The target is phosphohistidine phosphatase SixA: MMNLILWRHAEAEDYATSDLARQLTVRGRKDAQAMAKWLRGRLETNTVILASPAARTVQTVEALTDQYRTVDALAPGGSVDDVLAAAGWPDGIAPTVVIVGHQPTLGSVAAQLIAGGDDSWSVKKGGIVWLASRTRDGSRQAVLRAVLTPDLV

The starting design is a minibinder of 89 residues: SLNLSPEEVEELVEEIKDNFDNTRPLAYAVLEELKKVAGQPRTAEEQLRVETPAVKRALKAKDHPPMADSNIRYLLNHIRNFARRKAAQ

Backbone model:
Amino acid sequence: MMNLILWRHAEAEDYATSDLARQLTVRGRKDAQAMAKWLRGRLETNTVILASPAARTVQTVEALTDQYRTVDALAPGGSVDDVLAAAGWPDGIAPTVVIVGHQPTLGSVAAQLIAGGDDSWSVKKGGIVWLASRTRDGSRQAVLRAVLTPDLV
Amino acid sequence: SLNLSPEEVEELVEEIKDNFDNTRPLAYAVLEELKKVAGQPRTAEEQLRVETPAVKRALKAKDHPPMADSNIRYLLNHIRNFARRKAAQ
Repeated sequence: MMNLILWRHAEAEDYATSDLARQLTVRGRKDAQAMAKWLRGRLETNTVILASPAARTVQTVEALTDQYRTVDALAPGGSVDDVLAAAGWPDGIAPTVVIVGHQPTLGSVAAQLIAGGDDSWSVKKGGIVWLASRTRDGSRQAVLRAVLTPDLV
Repeated sequence: SLNLSPEEVEELVEEIKDNFDNTRPLAYAVLEELKKVAGQPRTAEEQLRVETPAVKRALKAKDHPPMADSNIRYLLNHIRNFARRKAAQ
């Protein structure tokens, strides 16, 4: 049905004029570029890419592409339901949707879809969780396709 | 309650930064507010009712965007589990 790729922003500075203005560190930019390189060629041209409006998430996605939209609902502190609604899960607003966002929300989406319950999985800075929806016996299920961190690419 | 050494506090701060959209100053502020409400006997429900506002005060003090209550619960659960791990060592 759809692929949902959850991409946590890379490492960011602790200080800025506001939380939303915090920018990637030098290491964060390197990690975003490494993950972007891995994604390049694995995303179809009809992929929709949505980012939190925070500078750190925008800078992360810009390592890959300038073809993305910011979505206010994906801002820091948002809920699992905000991510799922933005992506159109499980049908998808596109065959592949990339969400560039924040912990613990991305880890909570992954845990809820795969395992159930209200835990949050650890997702490393710059890391990716790749999920897919499918129909099995008339019900929708989530499949965990990949978990990847910048140090593995 | 949080009977953690300074070394353990630093370790917890790094775990909070790793697993939540927190900065080092915010993580310390959260722990500081939780310490202010620690030490009273409570049920799990009462504990959550007391600790959730404490986290919200830290968020406001550091000008962090609001967190959904579910995200606050995840943070509190992480802190509790950390303390449990250290007590078992």

The site is made mostly of target loops. One side carries R8, H9, R22, R56 and H102, with the acidic D14 and D19 nearby. The other runs past P104 and S108 to the stretch from D118 to K125. The binder reaches the first region with the loop between helices 1 and 2, and lays helix 4 near P104. Every structure and outcome here reflects a computer's prediction of the interface, and none comes from a laboratory measurement.

## Lysine 17

The binder's K17, in helix 1, forms a salt bridge with the target's D14. Is K17M bad news for binding?

No, the predicted news is neutral. Methionine only grazes the target's R8, D14 and K125, and the binder's D21 loses its hydrogen bonds to the target's H9 and H102. Neither these bonds nor the salt bridge seems essential, and K17 stays.

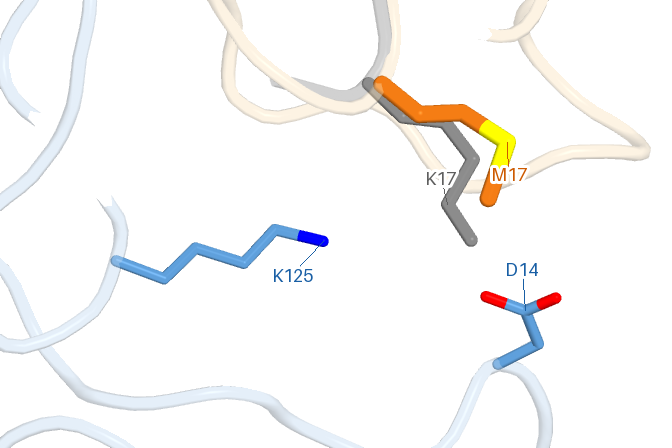
K17M near the target's D14 and K125, with the old side chain gray, the new one orange and target residues blue. Only one of the repeated predictions is pictured each time, with dashes for its possible hydrogen bonds; the text counts only contacts that most of the models share.

## Tyrosine 74

In helix 4, the binder's Y74 rests against the target's P104, S108, D118, D119 and S120, and hydrogen-bonds to the D118 backbone. Does Y74H strengthen binding?

Yes, predicted binding is stronger. Histidine keeps those neighbors and the backbone bond, and now hydrogen-bonds to S108, although the binder's D21 lets go of the target's H9 and H102. A smaller, more polar ring may suit this largely polar patch. This mutant becomes the best design so far.

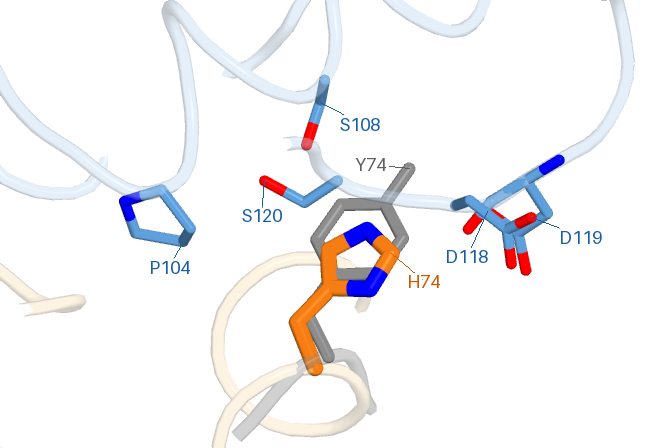
Y74H among the target's P104, S108, D118, D119 and S120.

## Phenylalanine 20

The binder's loop residue F20 leans on the target's P104 and makes a backbone hydrogen bond to R8. True or false: F20Y changes binding very little.

False; binding is predicted to deteriorate. Tyrosine keeps both contacts, and the binder's D21 even regains the target's H9 and H102, so the contacts do not explain the loss. Perhaps the added hydroxyl is hard to accommodate. We keep F20.

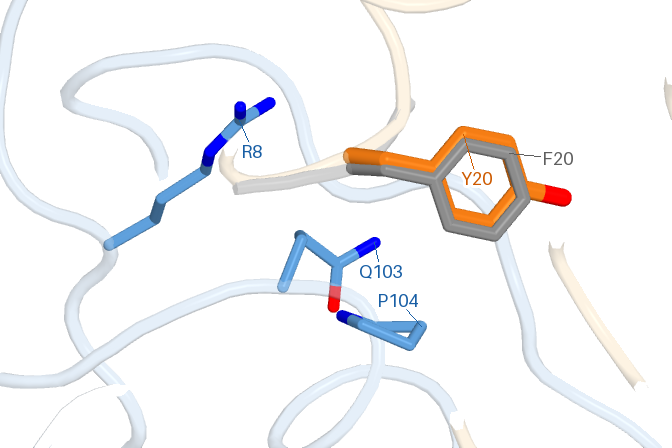
F20Y beside the target's R8, Q103 and P104.

## Threonine 23

In helix 2, the binder's T23 sits against the target's D14 and R22. After T23A, how well does this binder bind?

Better than before, by the prediction, though alanine makes no lasting target contact. The binder's K17 trades its salt bridge with the target's D14 for a backbone hydrogen bond to R8. The binder's D18 moves its backbone bond from the target's R8 to Q103 and settles against S122, while F20 leaves the target's P104. Trimming the side chain may let the loop seat more comfortably. The best design so far now carries Y74H and T23A.

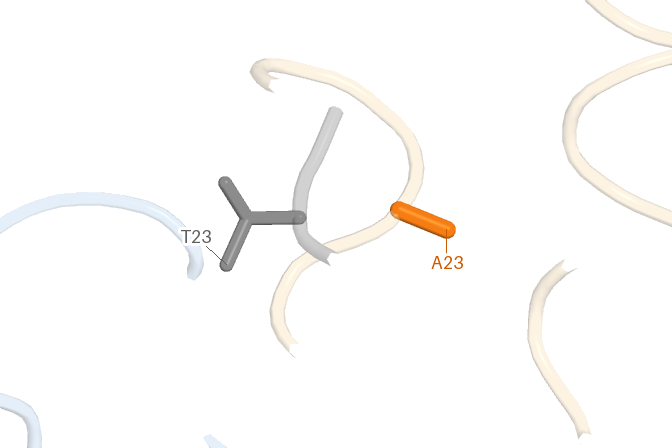
T23A, with the old binder laid onto the new pose and no target residue close enough to draw.

## Histidine 78

The binder's H78, in helix 4, has no regular contact with the target. Does H78F spell trouble?

Yes, predicted binding suffers. Phenylalanine makes no regular contact either, yet the binder's loop changes its hold: D18 leaves the target's S122, and F20 and N22 lose their hydrogen bonds to the target's R8 and D14. New contacts with the target's P104 and H9 evidently do not compensate. The effect is probably indirect, and H78 stays.

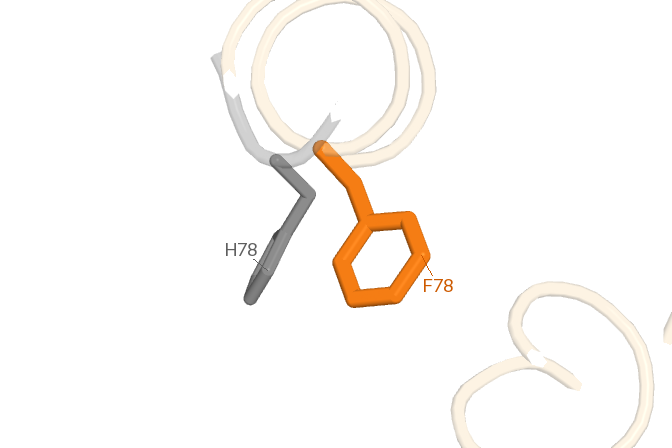
H78F, with no target residue close enough to draw.

## Glutamate 10

The binder's E10, in helix 1, also stands clear of the target. Does reversing its charge with E10K tighten binding?

No, computed binding stays about the same. K10 finds no partner. The binder's K17 returns to the target's D14, close to the positive R22 and K125, while contacts with the target's R8, Q103 and S122 drop away. These changes may roughly cancel, and the edit is not kept.

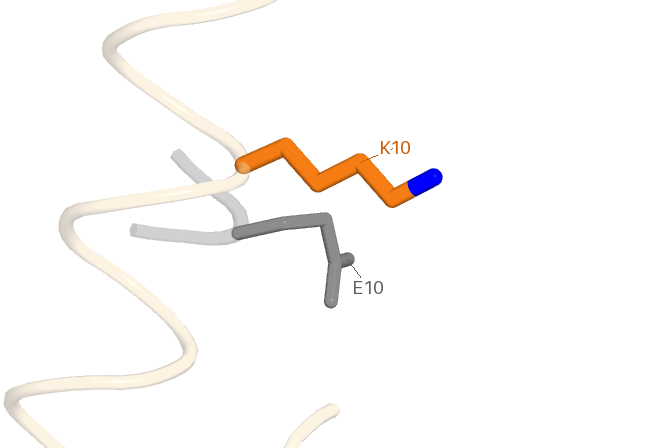
E10K, with the old binder laid onto the new pose and no target residue near enough to show.

## Aspartate 63

The binder's D63, in a loop, hydrogen-bonds to the backbone of the target's D19. True or false: D63S makes little difference.

True, as predicted here. The shorter serine only brushes the target's D19, so that hydrogen bond appears to be dispensable. With nothing gained, we keep D63.

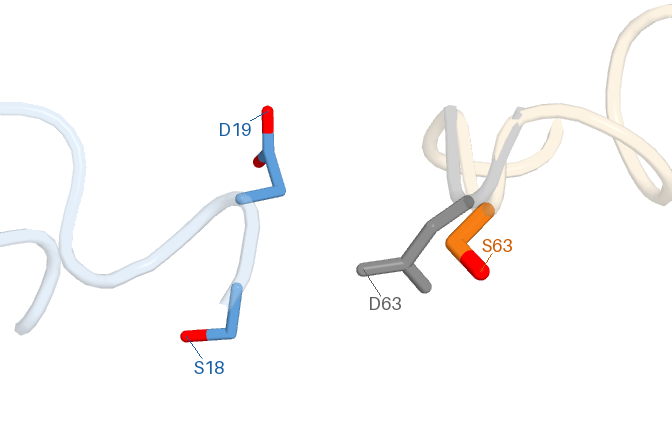
D63S next to the target's S18 and D19.

## Asparagine 22

The binder's loop residue N22 hydrogen-bonds to the target's D14 backbone and to the target's R22, which it also lies against. How does the binder fare after N22D?

It is expected to bind less well. The aspartate loses those bonds and sits near the like charge of the target's D19. Next door, the binder's D21 swaps its salt bridge with the target's R22 for one with R8. Aspartate cannot donate a hydrogen bond as an amide does, and this, along with repulsion, may explain the loss. N22 stays.

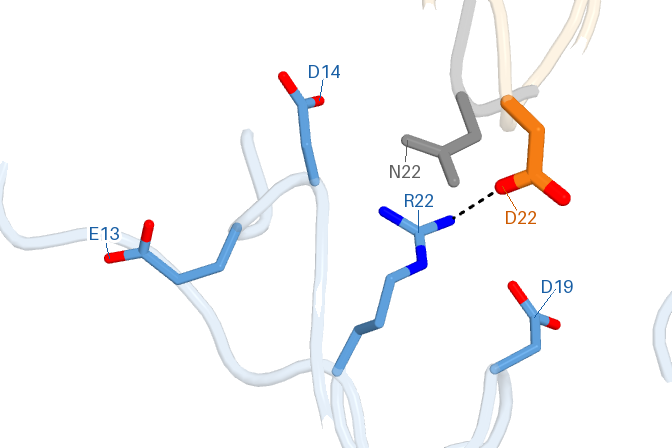
N22D among the target's E13, D14, D19 and R22.

## Asparagine 71

In helix 4, the binder's N71 rests on the target's P104. Is N71L bad for binding?

Yes, modelled binding weakens. Leucine still touches P104, but the binder's F20 loses its backbone bond to the target's R8, and its P65 leaves the target's D19. A branched, nonpolar side chain may fit poorly here, even beside a proline. We keep N71.

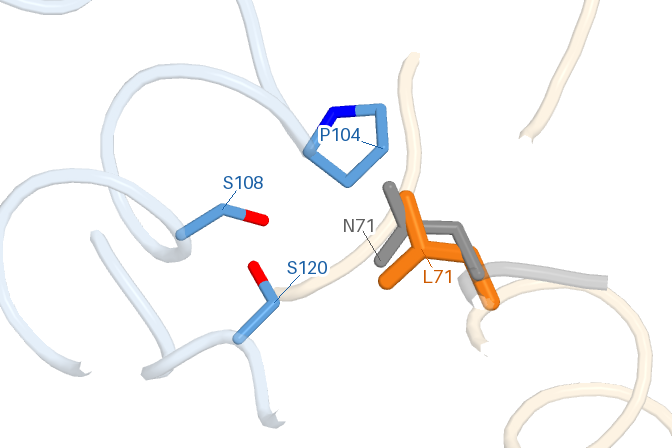
N71L near the target's P104, S108 and S120.

## Arginine 73

The binder's R73, also in helix 4, forms a salt bridge with the target's D118. Does R73H improve binding?

No, predicted binding is about level. Histidine has no lasting contact with the target, so the bridge disappears at little cost. Exposed charge pairs often contribute little because water competes for them, which may be the case here. R73 remains.

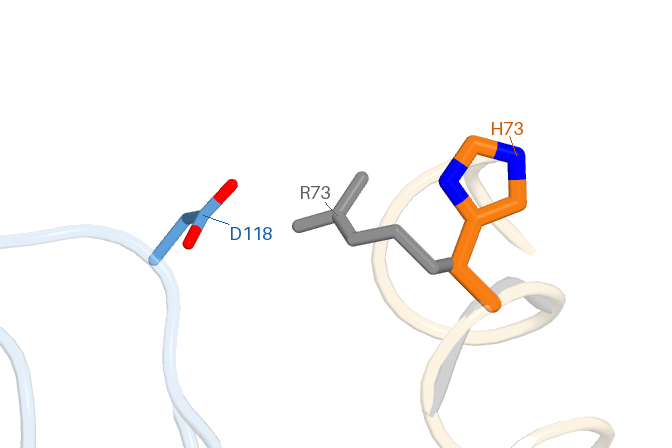
R73H with the target's D118.

## Serine 70

The binder's S70, in helix 4, lies against that same D118 of the target. True or false: S70A leaves binding much as it is.

True, according to the prediction. Alanine makes the same contact, suggesting that the serine hydroxyl adds little. The edit is not carried forward.

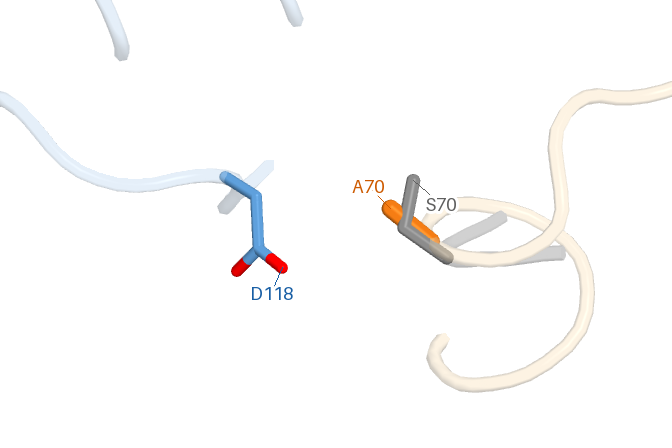
S70A beside the target's D118.

## Asparagine 19

The binder's loop residue N19 touches the target's S122 and hydrogen-bonds to it. What happens to binding after N19K?

It is expected to be about as good as before. Lysine stays against S122 without the hydrogen bond, and the binder's F20 loses its backbone bond to the target's R8. The position seems to have room for a longer polar side chain, but we keep N19.

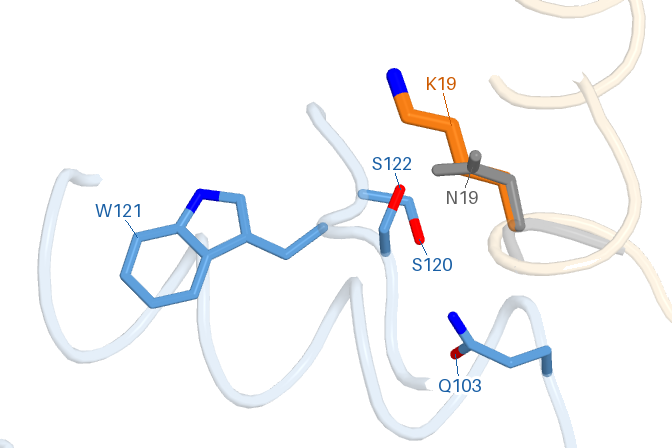
N19K near the target's Q103, S120, W121 and S122.

## Aspartate 21

The binder's loop residue D21 forms salt bridges with the target's R22 and R56, despite lying near the target's D19. Is D21K bad news?

Yes, predicted binding suffers badly, and the mutant cannot be placed on the target with confidence. The likely cause is that a positive side chain both breaks the bridges and faces the arginines that made them. D21 stays.

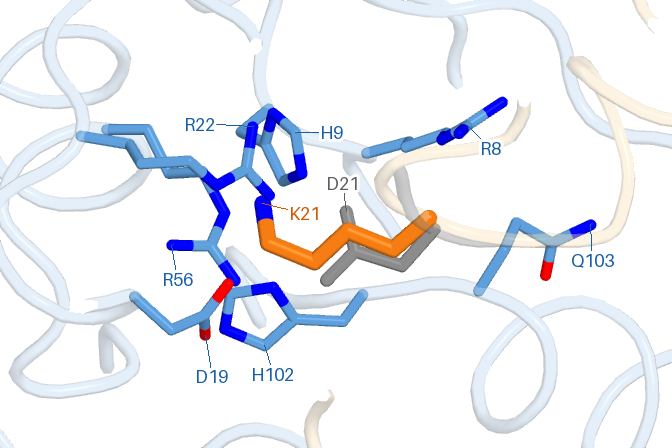
D21K laid onto the earlier design's pose, among the target's R8, H9, D19, R22, R56, H102 and Q103.

## Another edit at position 71

We return to the binder's N71, resting on the target's P104. Does N71Q strengthen binding?

No, computed binding hardly moves. Glutamine keeps the P104 contact. Since leucine does worse and a longer amide does not, polarity or shape probably matters more here than exact length. We stay with N71.

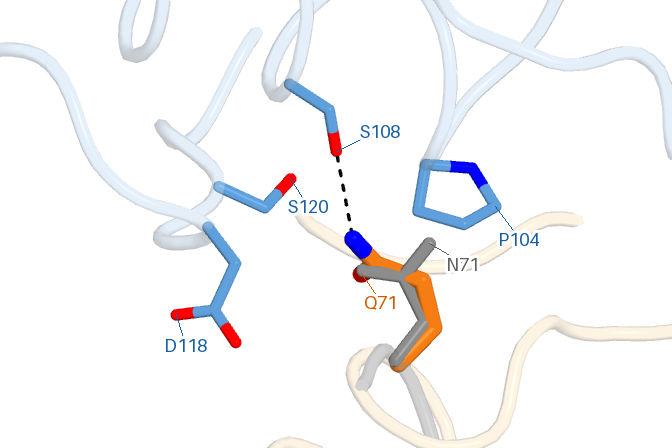
N71Q near the target's P104, S108, D118 and S120.

## Phenylalanine 20 revisited

With T23A in place, the binder's F20 keeps its backbone bond to the target's R8 but no longer leans on P104. True or false: F20Y now changes binding very little.

False; predicted binding falls sharply, and no reliable pose emerges. That leaves no contacts to interpret, but tyrosine loses in both settings, which suggests that its hydroxyl is unwelcome. F20 is retained.

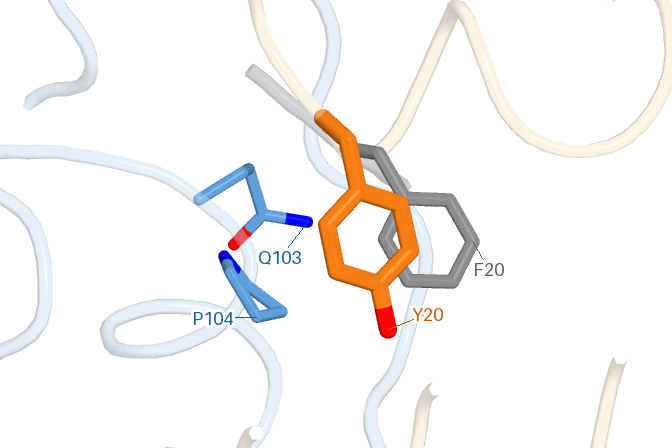
F20Y beside the target's Q103 and P104.

## Arginine 24

In helix 2, the binder's R24 forms a salt bridge with the target's D14. After R24M, how well does the binder hold on?

Far less well, in the prediction. Methionine lies against the target's D14 and R22, and the whole pose shifts. The binder's K17 takes over the bridge to the target's D14, while its D18 leaves the target's Q103 and S122 for R8 and K125. The arginine may fix the binder's orientation in a way that nonpolar contact cannot. We keep R24.

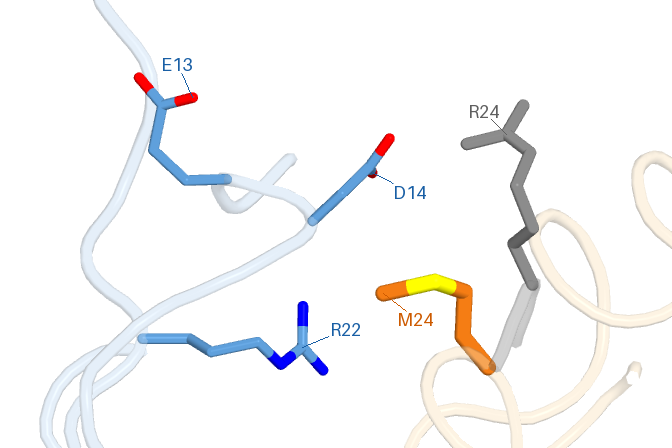
R24M near the target's E13, D14 and R22, with the old binder laid onto the new pose.

## Another edit at position 22

Recall that the binder's N22 hydrogen-bonds to the target's D14 backbone and R22. Does N22Y hurt?

Yes, predicted binding is much weaker. Tyrosine only skims the target's R22, and the binder's P25 and D63 lose touch with the target's D14 and D19, respectively. Both aspartate and tyrosine give up the asparagine's hydrogen bonds, so a compact, neutral amide seems to be what fits. N22 stays.

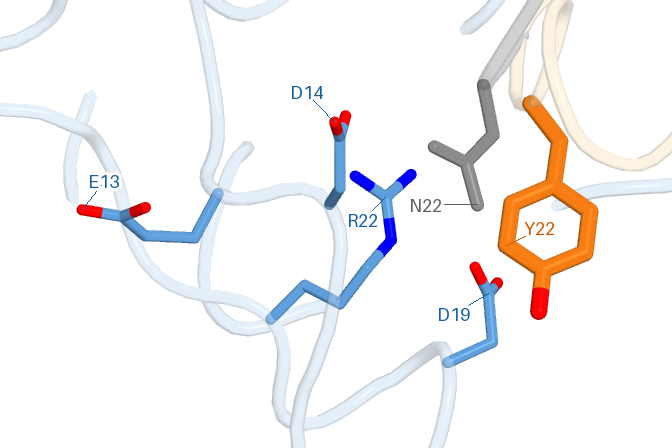
N22Y among the target's E13, D14, D19 and R22.

## Histidine 74

In the best design so far, the binder's H74 hydrogen-bonds to the backbone of the target's D118. Does restoring tyrosine with H74Y strengthen binding?

No, modelled binding becomes far weaker. Tyrosine lies against the target's D119 and S120 without that backbone bond. The binder's loop also rearranges, with its D18 moving from the target's Q103 and S122 back to R8. The larger ring may be incompatible with the seating that follows T23A. H74 stays.

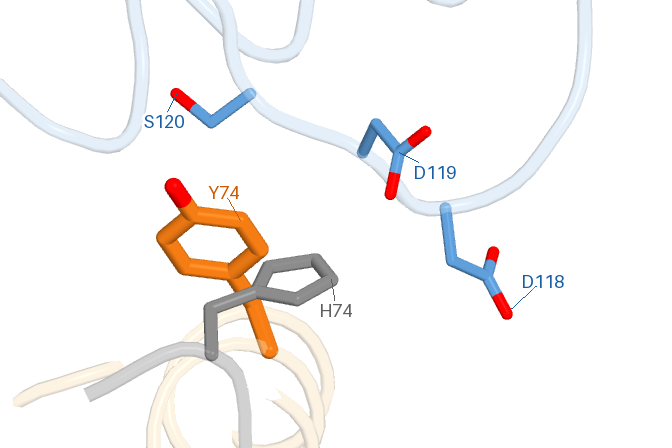
H74Y near the target's D118, D119 and S120.

## What the target wants

The best design overall carries Y74H and T23A. It is predicted to bind far better than the starting design, with a confidently modelled interface.

Its sequence is: SLNLSPEEVEELVEEIKDNFDNARPLAYAVLEELKKVAGQPRTAEEQLRVETPAVKRALKAKDHPPMADSNIRHLLNHIRNFARRKAAQ

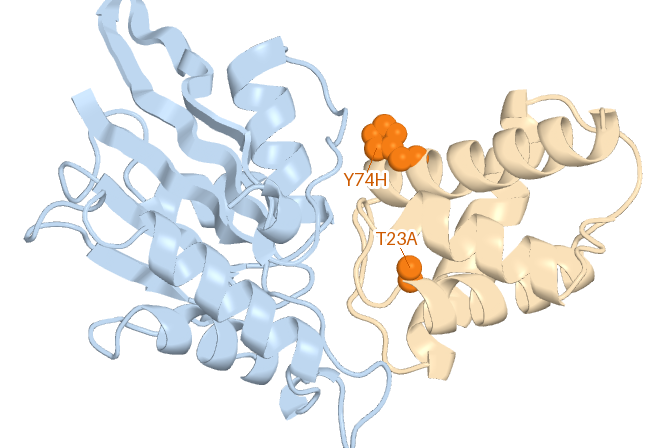
The final complex, with the target pale blue, the binder pale orange and the side chains that differ from the start as orange spheres.

The predictions favor a precise polar fit around binder positions 21 to 24. They call for aspartate at 21 facing the target's R22 and R56, and asparagine at 22 bonding to the target's D14 backbone and R22. They also prefer a small alanine at 23, and arginine at 24 paired with the target's D14. On helix 4, they favor histidine at 74 against the target's D118 backbone and an amide at 71 beside the target's P104. Alanine's advantage at 23 is shown only with H74 present.

Binder positions 10, 17, 19, 63, 70 and 73 tolerate the substitutions tried, even where a salt bridge or hydrogen bond is lost. The predictions argue against tyrosine at 20, 22 or 74, lysine at 21 and aspartate at 22. They also disfavor replacing the polar residues at 24, 71 and 78 with nonpolar ones, even though position 78 has no regular contact with the target.